The target is a hemerythrin domain-containing protein from Parasphingopyxis.

Target sequence: MRRCGGVREYSMFSNAAKLRVEHHEIAALLMQLEVAVMQAEPMPEQQLVVLRNDLARVLTAHLAFEDEVVYPELLRHPDPSIASLAREFQSEMGGLANRFAQYSSHWTASRVENDWAGFCRATKAMIAGFNERVAREDRELYALLDRLRREAA

Starting minibinder sequence: GTEEIARELEELLEELLRKAERGEEIDAKETFRRLYRIFQRAKRNPGIPERVRKVVQQLILGRQQYKYTKDDEAFERVLKKLLRELRA

Modelled complex:
């Protein structure tokens, strides 16, 4: 039986690179979606379905990794400011995952087809919410992870 | 400034068109990185001419359409059109 405590903690510090890659992938999909909903005419249905499915896949995997790997490690940190920030982000991410699921479930292909303007408004709001969270993570979480890496060195 | 954003966009379009005409492989990751930077700078800068904003948006849509269709000739036509519009 192998114990990977030190390896797991080192992997958490290296997870910042993984998280940044996933943030860039999400940002690319959000950029494409944002431009699509700026247009007066709907994007062809199949192209939009592919884009939305790609976003859901990448975002779901990203949130699952953070919930199952990253935040449990931070919550166990002996510095209570680190654990407190981790709780705040975990709560916010869970709320964002639920809001994204509700958005995705509501905006079936039929509803998008029948109410393009409503879809555009909801999508712009969803994009704004994700962009704000990414900015907070970059400013707060990554700064914390950088500090932890420097202190471990 | 605003002139630098337009210049970077023109350089990107010229490079993409050149590669498409020669059948050379386009580096998707590097192209995304450049286009994302241009898009964000254009969003943050209200002084950007509408012509430039439109070309950025249309290139993003054209790349997405190309990802779906794999139609090299259609993508080349888009690139030529966008270069003309940018230079107008």
């Amino acid at each position: 039986m192998r114990r990977c405590g030190g390896v797991r903690e080192y992997s958490m510090f290296s997870n910042a690179a993984k998280l940044r890659v996933e943030h860039h992938e999400i940002a690319a999909l959000l950029m494409q979606l944002e431009v699509a909903v700026m247009q007066a005419e709907p994007m062809p249905e199949q192209q939009l379905v592919v884009l939305r499915n790609d976003l859901a896949r990448v975002l779901t995997a990203h949130l699952a990794f953070e919930d199952e790997v990253v935040y449990p490690e931070l919550l166990r940190h002996p510095d209570p400011s680190i654990a407190s920030l981790a709780r705040e982000f975990q709560s916010e991410m869970g709320g964002l995952a639920n809001r994204f699921a509700q958005y995705s479930s509501h905006w079936t292909a039929s509803r998008v087809e029948n109410d393009w303007a409503g879809f555009c408004r909801a999508t712009k709001a969803m994009i704004a919410g994700f962009n704000e969270r990414v900015a907070r993570e970059d400013r707060e979480l990554y700064a914390l992870l950088d500090r932890l890496r420097r202190e471990a060195a | 400034g605003t002139e630098e954003i337009a210049r970077e966009l023109e350089e990107l379009l010229e490079e993409l068109l050149r590669k498409a005409e020669r059948g050379e492989e386009i580096d998707a990751k590097e192209t995304f990185r450049r286009l994302y930077r241009i898009f964000q700078r254009a969003k943050r800068n209200p002084g950007i001419p509408e012509r430039v904003r439109k070309v950025v948006q249309q290139l993003i849509l054209g790349r997405q359409q190309y990802k779906y269709t794999k139609d090299d000739e259609a993508f080349e036509r888009v690139l030529k059109k966008l270069l003309r519009e940018l230079r107008a």

Every structure and outcome described here is a prediction, and none rests on a binding measurement.

The first candidate, Leu61Val/Gln64Val, is strongly disfavored by the calculation relative to the starting design, which remains the parent. On binder helix 3, Leu61 originally rests against target Val35 and Gln39, and Gln64 against target Gln32. The mutant cannot be placed reliably on the target, and the effects of the two shortened side chains cannot be separated.

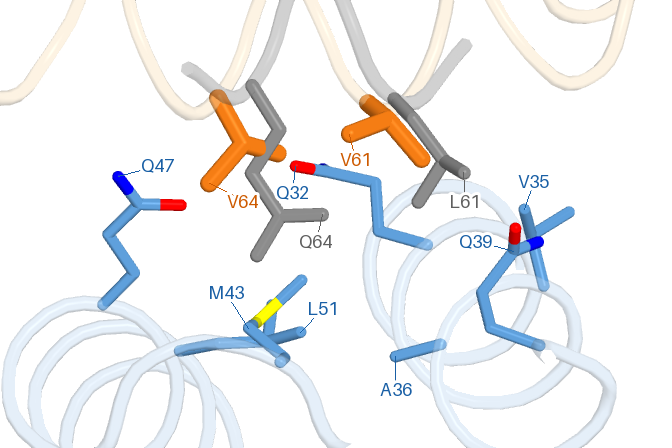
Leu61Val/Gln64Val near target Gln32, Val35 and Gln39, with old side chains in gray, new ones in orange and target residues in blue. Each close-up shows one of several predicted models, with close polar atoms joined by dashes; the text goes by what most predictions agree on, which may be fewer bonds.

With Tyr36His/Ile60Val, the modelled interface improves greatly. His36, on helix 2, meets target Ala27 and Met31 as the tyrosine does, while Val60, on helix 3, keeps the isoleucine's contacts with target Met31, Gln32 and Val35. Smaller side chains may fit more comfortably around target Met31, but the unchanged partners do not explain the gain. Both mutations are carried forward in the new parent.

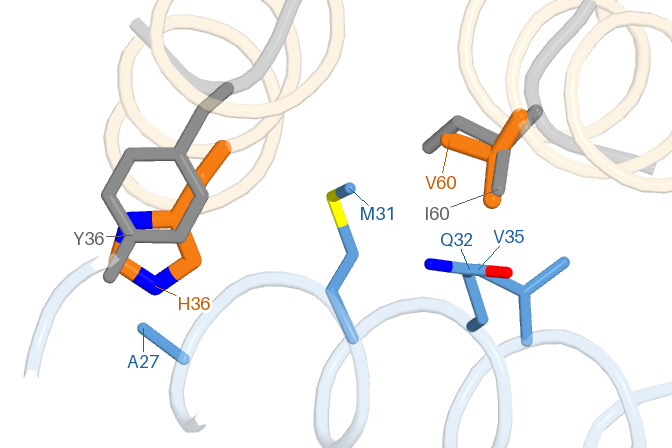
Tyr36His/Ile60Val with target Ala27, Met31, Gln32 and Val35.

Lys43Arg/Lys67Tyr is predicted to weaken binding considerably. Arg43, on helix 2, preserves the salt bridge to target Glu34. On helix 3, however, the neutral Tyr67 gives up the lysine's bridge to target Asp54 and finds no lasting partner, and binder His36 also loses target Ala27. The missing charge pair is a plausible cause.

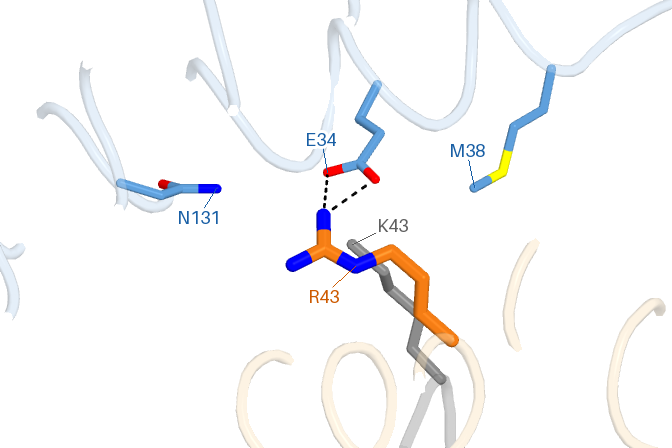
Lys43Arg beside target Glu34, Met38 and Asn131.

Phe32Tyr/Leu61Met leaves predicted binding essentially unchanged, so the parent is kept. On helix 2, Phe32 touches target Gln32, whereas Tyr32 also hydrogen-bonds to it and reaches target Ala28 and Met31. Met61 adds target Met43 to the leucine's partners, but binder Phe39 loses target Met38. The added contacts bring no net benefit.

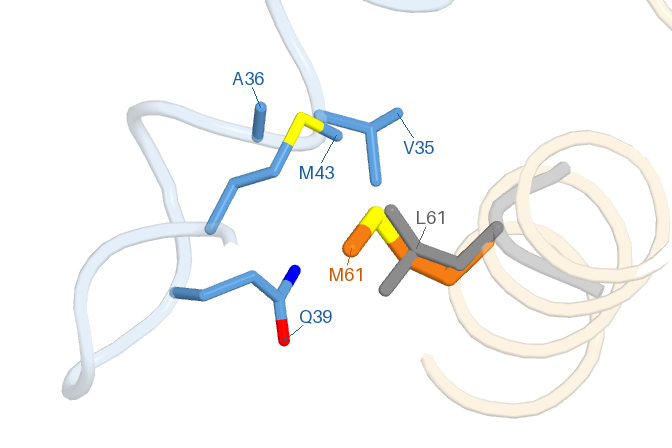
Leu61Met among target Val35, Ala36, Gln39 and Met43.

The Phe39Ala/Gln58Tyr candidate is expected to be a much weaker binder, and it yields no trustworthy complex. In the parent, Phe39 on helix 2 spans target Met31, Glu34, Val35 and Met38, while Gln58 on helix 3 only grazes target Gln39. Removing the ring from this largely nonpolar patch is the likelier cause, since alanine's methyl group could cover little of it.

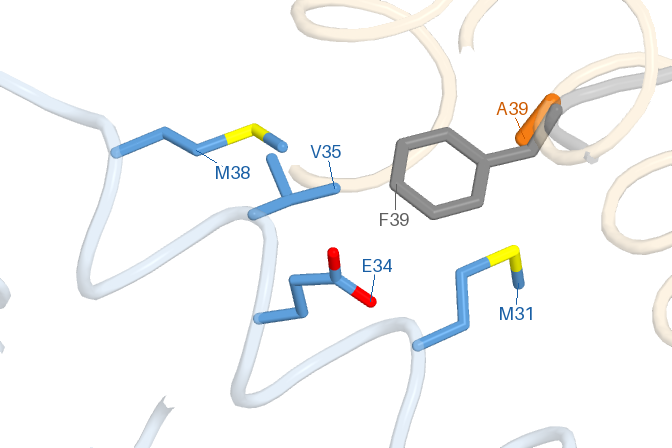
Phe39Ala, superimposed on the parent's pose, with target Met31, Glu34, Val35 and Met38.

The calculation disfavors Phe32Ile/Arg33Val, both on helix 2. Ile32 trades the phenylalanine's contact with target Gln32 for target Ala28 and Met31, and position 33 makes no persistent contact as either residue. The shifted packing may be less suitable, or adjacent β-branched residues may destabilize the helix.

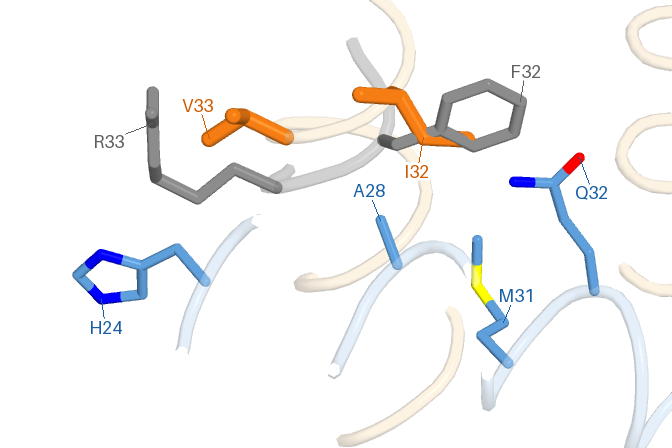
Phe32Ile/Arg33Val with target His24, Ala28, Met31 and Gln32.

With Lys29His/Gln64Tyr, the modelled interface deteriorates. Lys29, on helix 2, only brushes target Glu25, while His29 lies against target His24. Position 64 leaves target Met43 as the tyrosine meets target Gln32 and Leu51 and hydrogen-bonds to Asp54. Binder Phe32 and Lys43 find new packing, but Phe32, His36 and Leu61 lose target Gln32, Ala27 and Gln39, respectively, suggesting that the new contacts come at the expense of the overall fit.

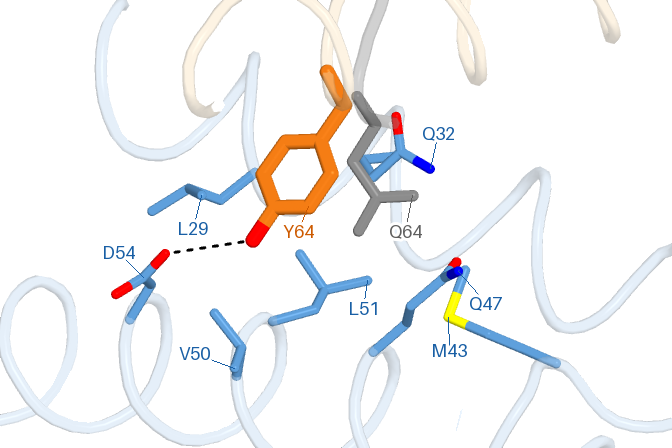
Gln64Tyr near target Gln32, Met43, Leu51 and Asp54.

Leu35Phe/Gln64Trp is strongly disfavored by the calculation. Binder position 35, on helix 2, touches target Met31 either way. Trp64 exchanges target Met43 for Gln32, Gln47 and Leu51, with a hydrogen bond to Gln32, and binder Gln65 gains one to target Gln47. Meanwhile, binder Phe32, His36 and Phe39 lose target Gln32, Ala27 and Met38, respectively. The added bulk may displace helix 2.

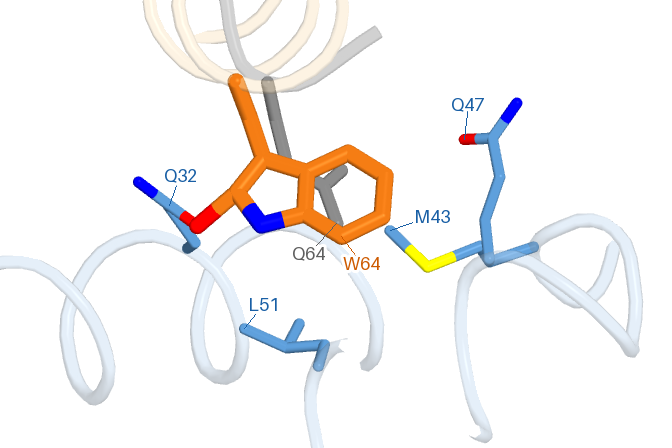
Gln64Trp with target Gln32, Met43, Gln47 and Leu51.

Phe32His/Leu61Trp is predicted to weaken binding sharply. His32 contacts target Ala28 in place of Gln32, while Trp61 retains target Val35 and Gln39 and adds Ala36 and Met43. These contacts do not account for so large a decline, although a more polar ring at 32 or crowding at 61 could contribute.

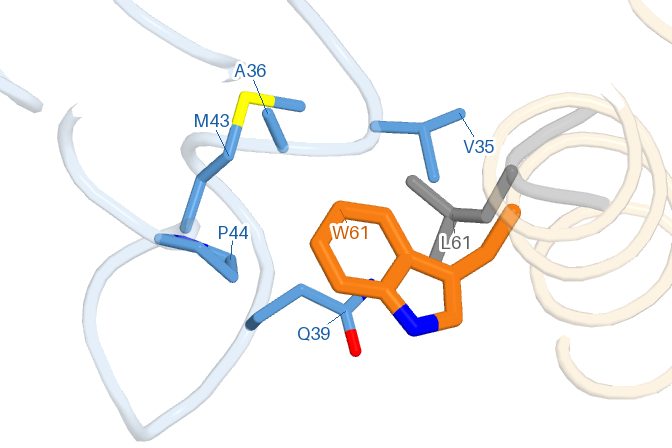
Leu61Trp beside target Val35, Ala36, Gln39 and Met43.

Under Lys67Val/Tyr68Arg, the modelled interface deteriorates severely. In the parent, Lys67 pairs with target Asp54 and Tyr68 lies on target Gln47 and Val50. Neither replacement holds a stable contact, so this end of helix 3 appears to lose its anchorage. Packing shifts elsewhere too, with binder His36 leaving target Ala27 and binder Leu61 leaving target Gln39.

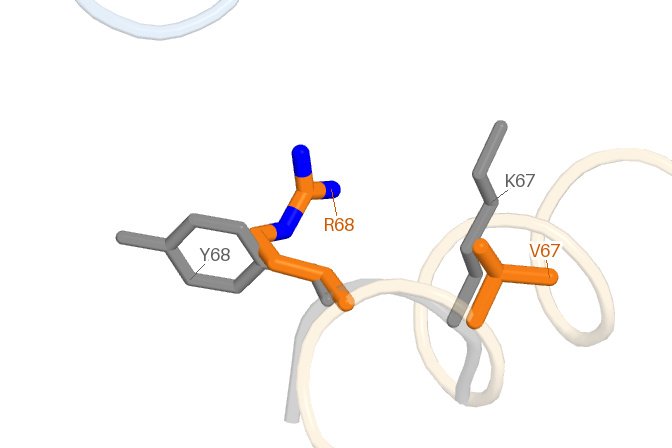
Lys67Val/Tyr68Arg, with the parent superimposed on the new pose and no target residue near enough to draw.

Gln57Asp/Gln64Tyr is expected to give a far weaker binder, whose placement on the target is uncertain. The parent's Gln57, on helix 3, sits against target Val35 and Met38 and hydrogen-bonds to target Gln39. A shorter, charged aspartate probably suits that setting poorly, although replacing Gln64, which contacts target Met43, may also matter.

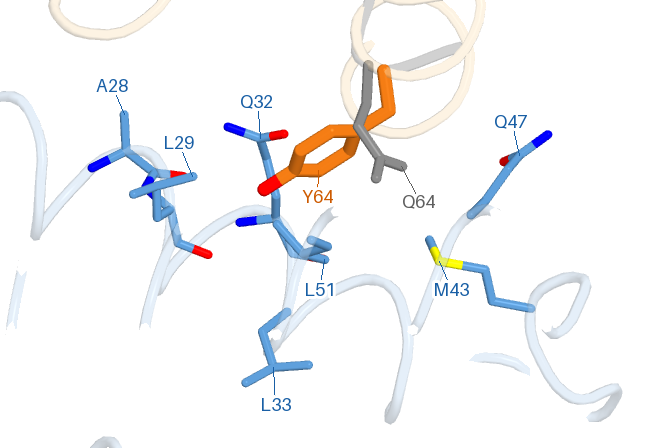
Gln64Tyr, overlaid on the parent's pose, near target Gln32, Met43, Gln47 and Leu51.

The calculation heavily disfavors Val60Ser/Gln64Tyr and finds no dependable arrangement of the two chains. Serine is small and polar, and would probably replace little of the valine's packing against target Met31, Gln32 and Val35. Because Tyr64 also occurs in other disfavored candidates, the decline cannot be assigned to serine alone.

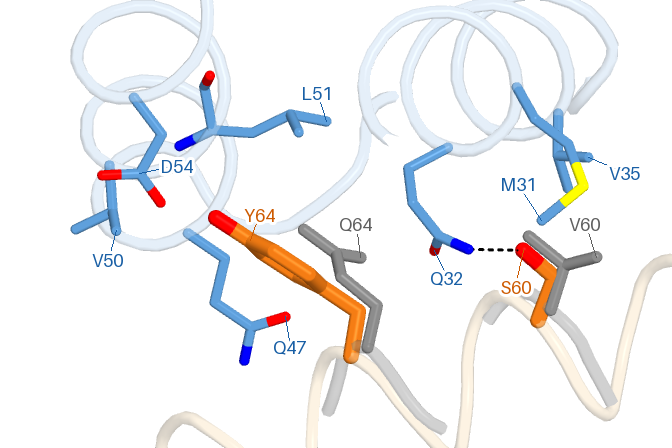
Val60Ser/Gln64Tyr with target Met31, Gln32, Val35, Leu51 and Asp54.

Phe32Met/Phe39Met is predicted to weaken binding greatly. The parent's rings rest on target Gln32 and on the patch from target Met31 to Met38, but the mutant complex is too uncertain for contacts to be assigned. Methionine is nonpolar yet flexible, which suggests that hydrophobicity alone is insufficient at one or both positions.

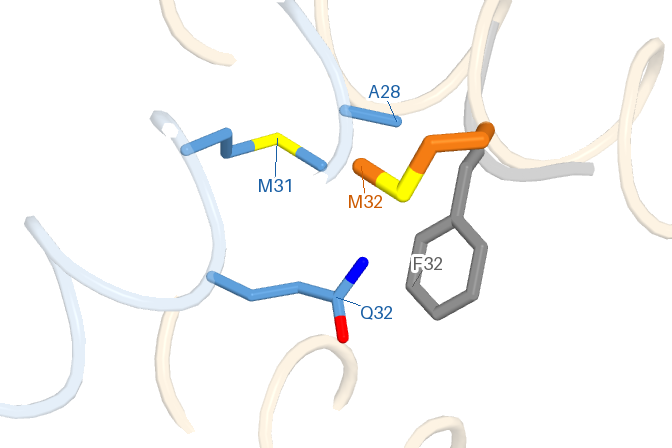
Phe32Met, placed on the parent's pose, with target Ala28, Met31 and Gln32.

A much weaker binder is expected from Phe39Met/Val60Ile, for which no reliable binding geometry emerges. The candidate removes the Phe39 ring and restores the starting isoleucine, at positions that both contact target Met31 and Val35 in the parent. Every replacement of Phe39 tried thus accompanies a large decline, though always alongside another mutation.

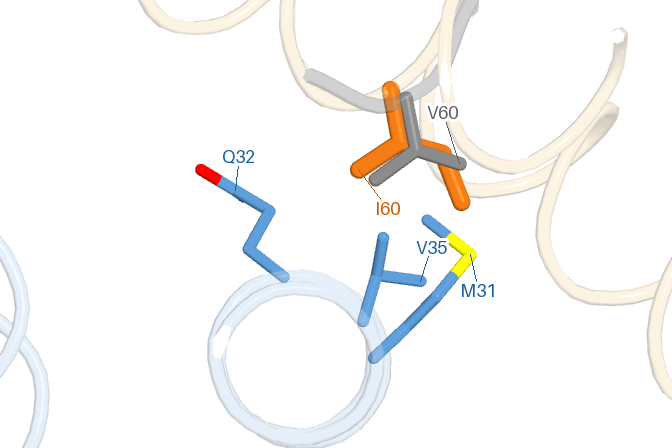
Val60Ile, overlaid on the parent's pose, beside target Met31, Gln32 and Val35.

With Lys43His/Tyr68Leu, the modelled interface deteriorates markedly. Histidine, shorter than lysine and mostly neutral, forfeits the salt bridge and only skims target Glu34 and Met38. Leu68 keeps target Val50 but not Gln47, and binder Phe32 and His36 lose target Gln32 and Ala27, respectively. Both the broken charge pair and the reduced packing may contribute.

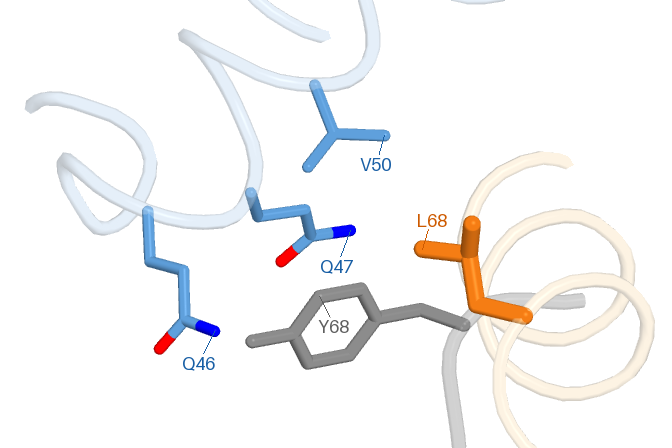
Tyr68Leu near target Gln46, Gln47 and Val50.

Lys43Arg/Gln57Tyr is strongly disfavored by the calculation, which leaves the binder's position unresolved. Arginine can maintain the bridge to target Glu34, as seen earlier, although that candidate also fares badly. A bulky tyrosine may be unable to reproduce the fit of Gln57 against target Val35 and Met38, or its hydrogen bond to target Gln39.

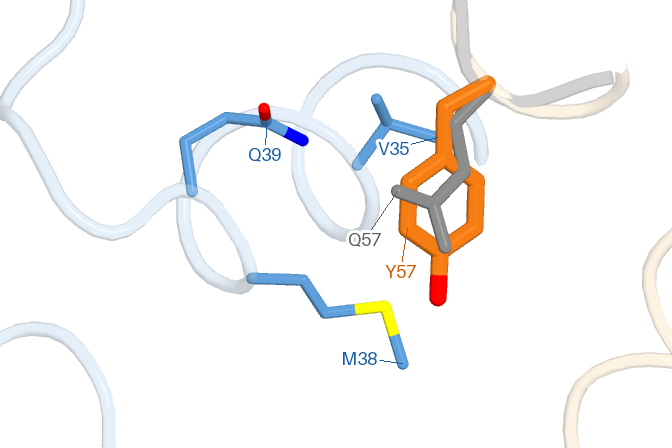
Gln57Tyr with target Val35, Met38 and Gln39.

Gln64Val/Tyr68Val is predicted to strengthen binding, and both mutations are retained. Val64 keeps target Met43 and adds Gln32, Val68 preserves the tyrosine's contacts with target Gln47 and Val50, and binder Gln65 now also rests on target Gln47. Compact nonpolar side chains may let helix 3 settle more closely. Since Gln64Val also appears in the first candidate, that decline may reflect Leu61Val or the different parent.

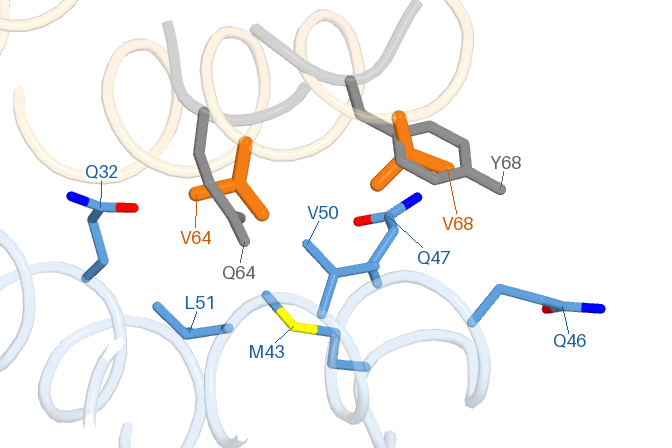
Gln64Val/Tyr68Val among target Gln32, Met43, Gln47 and Val50.

The best design overall therefore carries Tyr36His/Ile60Val/Gln64Val/Tyr68Val. Its interface is modelled with confidence, and it is expected to be a much stronger binder than the starting design.

Final sequence: GTEEIARELEELLEELLRKAERGEEIDAKETFRRLHRIFQRAKRNPGIPERVRKVVQQLVLGRVQYKVTKDDEAFERVLKKLLRELRA

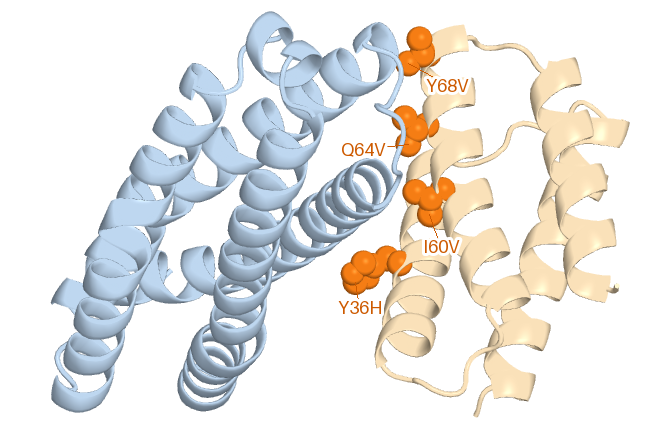
The whole final complex, with the target in pale blue, the binder in pale orange and side chains that differ from the start as orange spheres.

Against this target, the predictions favor a binder that covers the nonpolar patch formed by target Met31, Val35 and Met38. The aromatic Phe39 of the binder lies at its center, supported by the aliphatic Leu35, Val60 and Leu61, with the rings of Phe32 and His36 alongside. Polar interactions flank this core: binder Gln57 hydrogen-bonds to target Gln39, and the positive charges of binder Lys43 and Lys67 pair with target Glu34 and Asp54. Modest size is preferred at binder positions 36, 60, 64 and 68, with histidine at the first and valine at the others, although these gains arise in pairs and cannot be credited to single mutations.

The predictions disfavor candidates that remove the binder's Phe39 ring, replace Gln57, give up either salt bridge, put serine at 60, or place a large aromatic residue at 61 or 64. Additional contacts alone are a poor guide, since bulky side chains can reach new partners while established packing is lost elsewhere. Both favored steps instead make side chains smaller while keeping their existing partners on the target.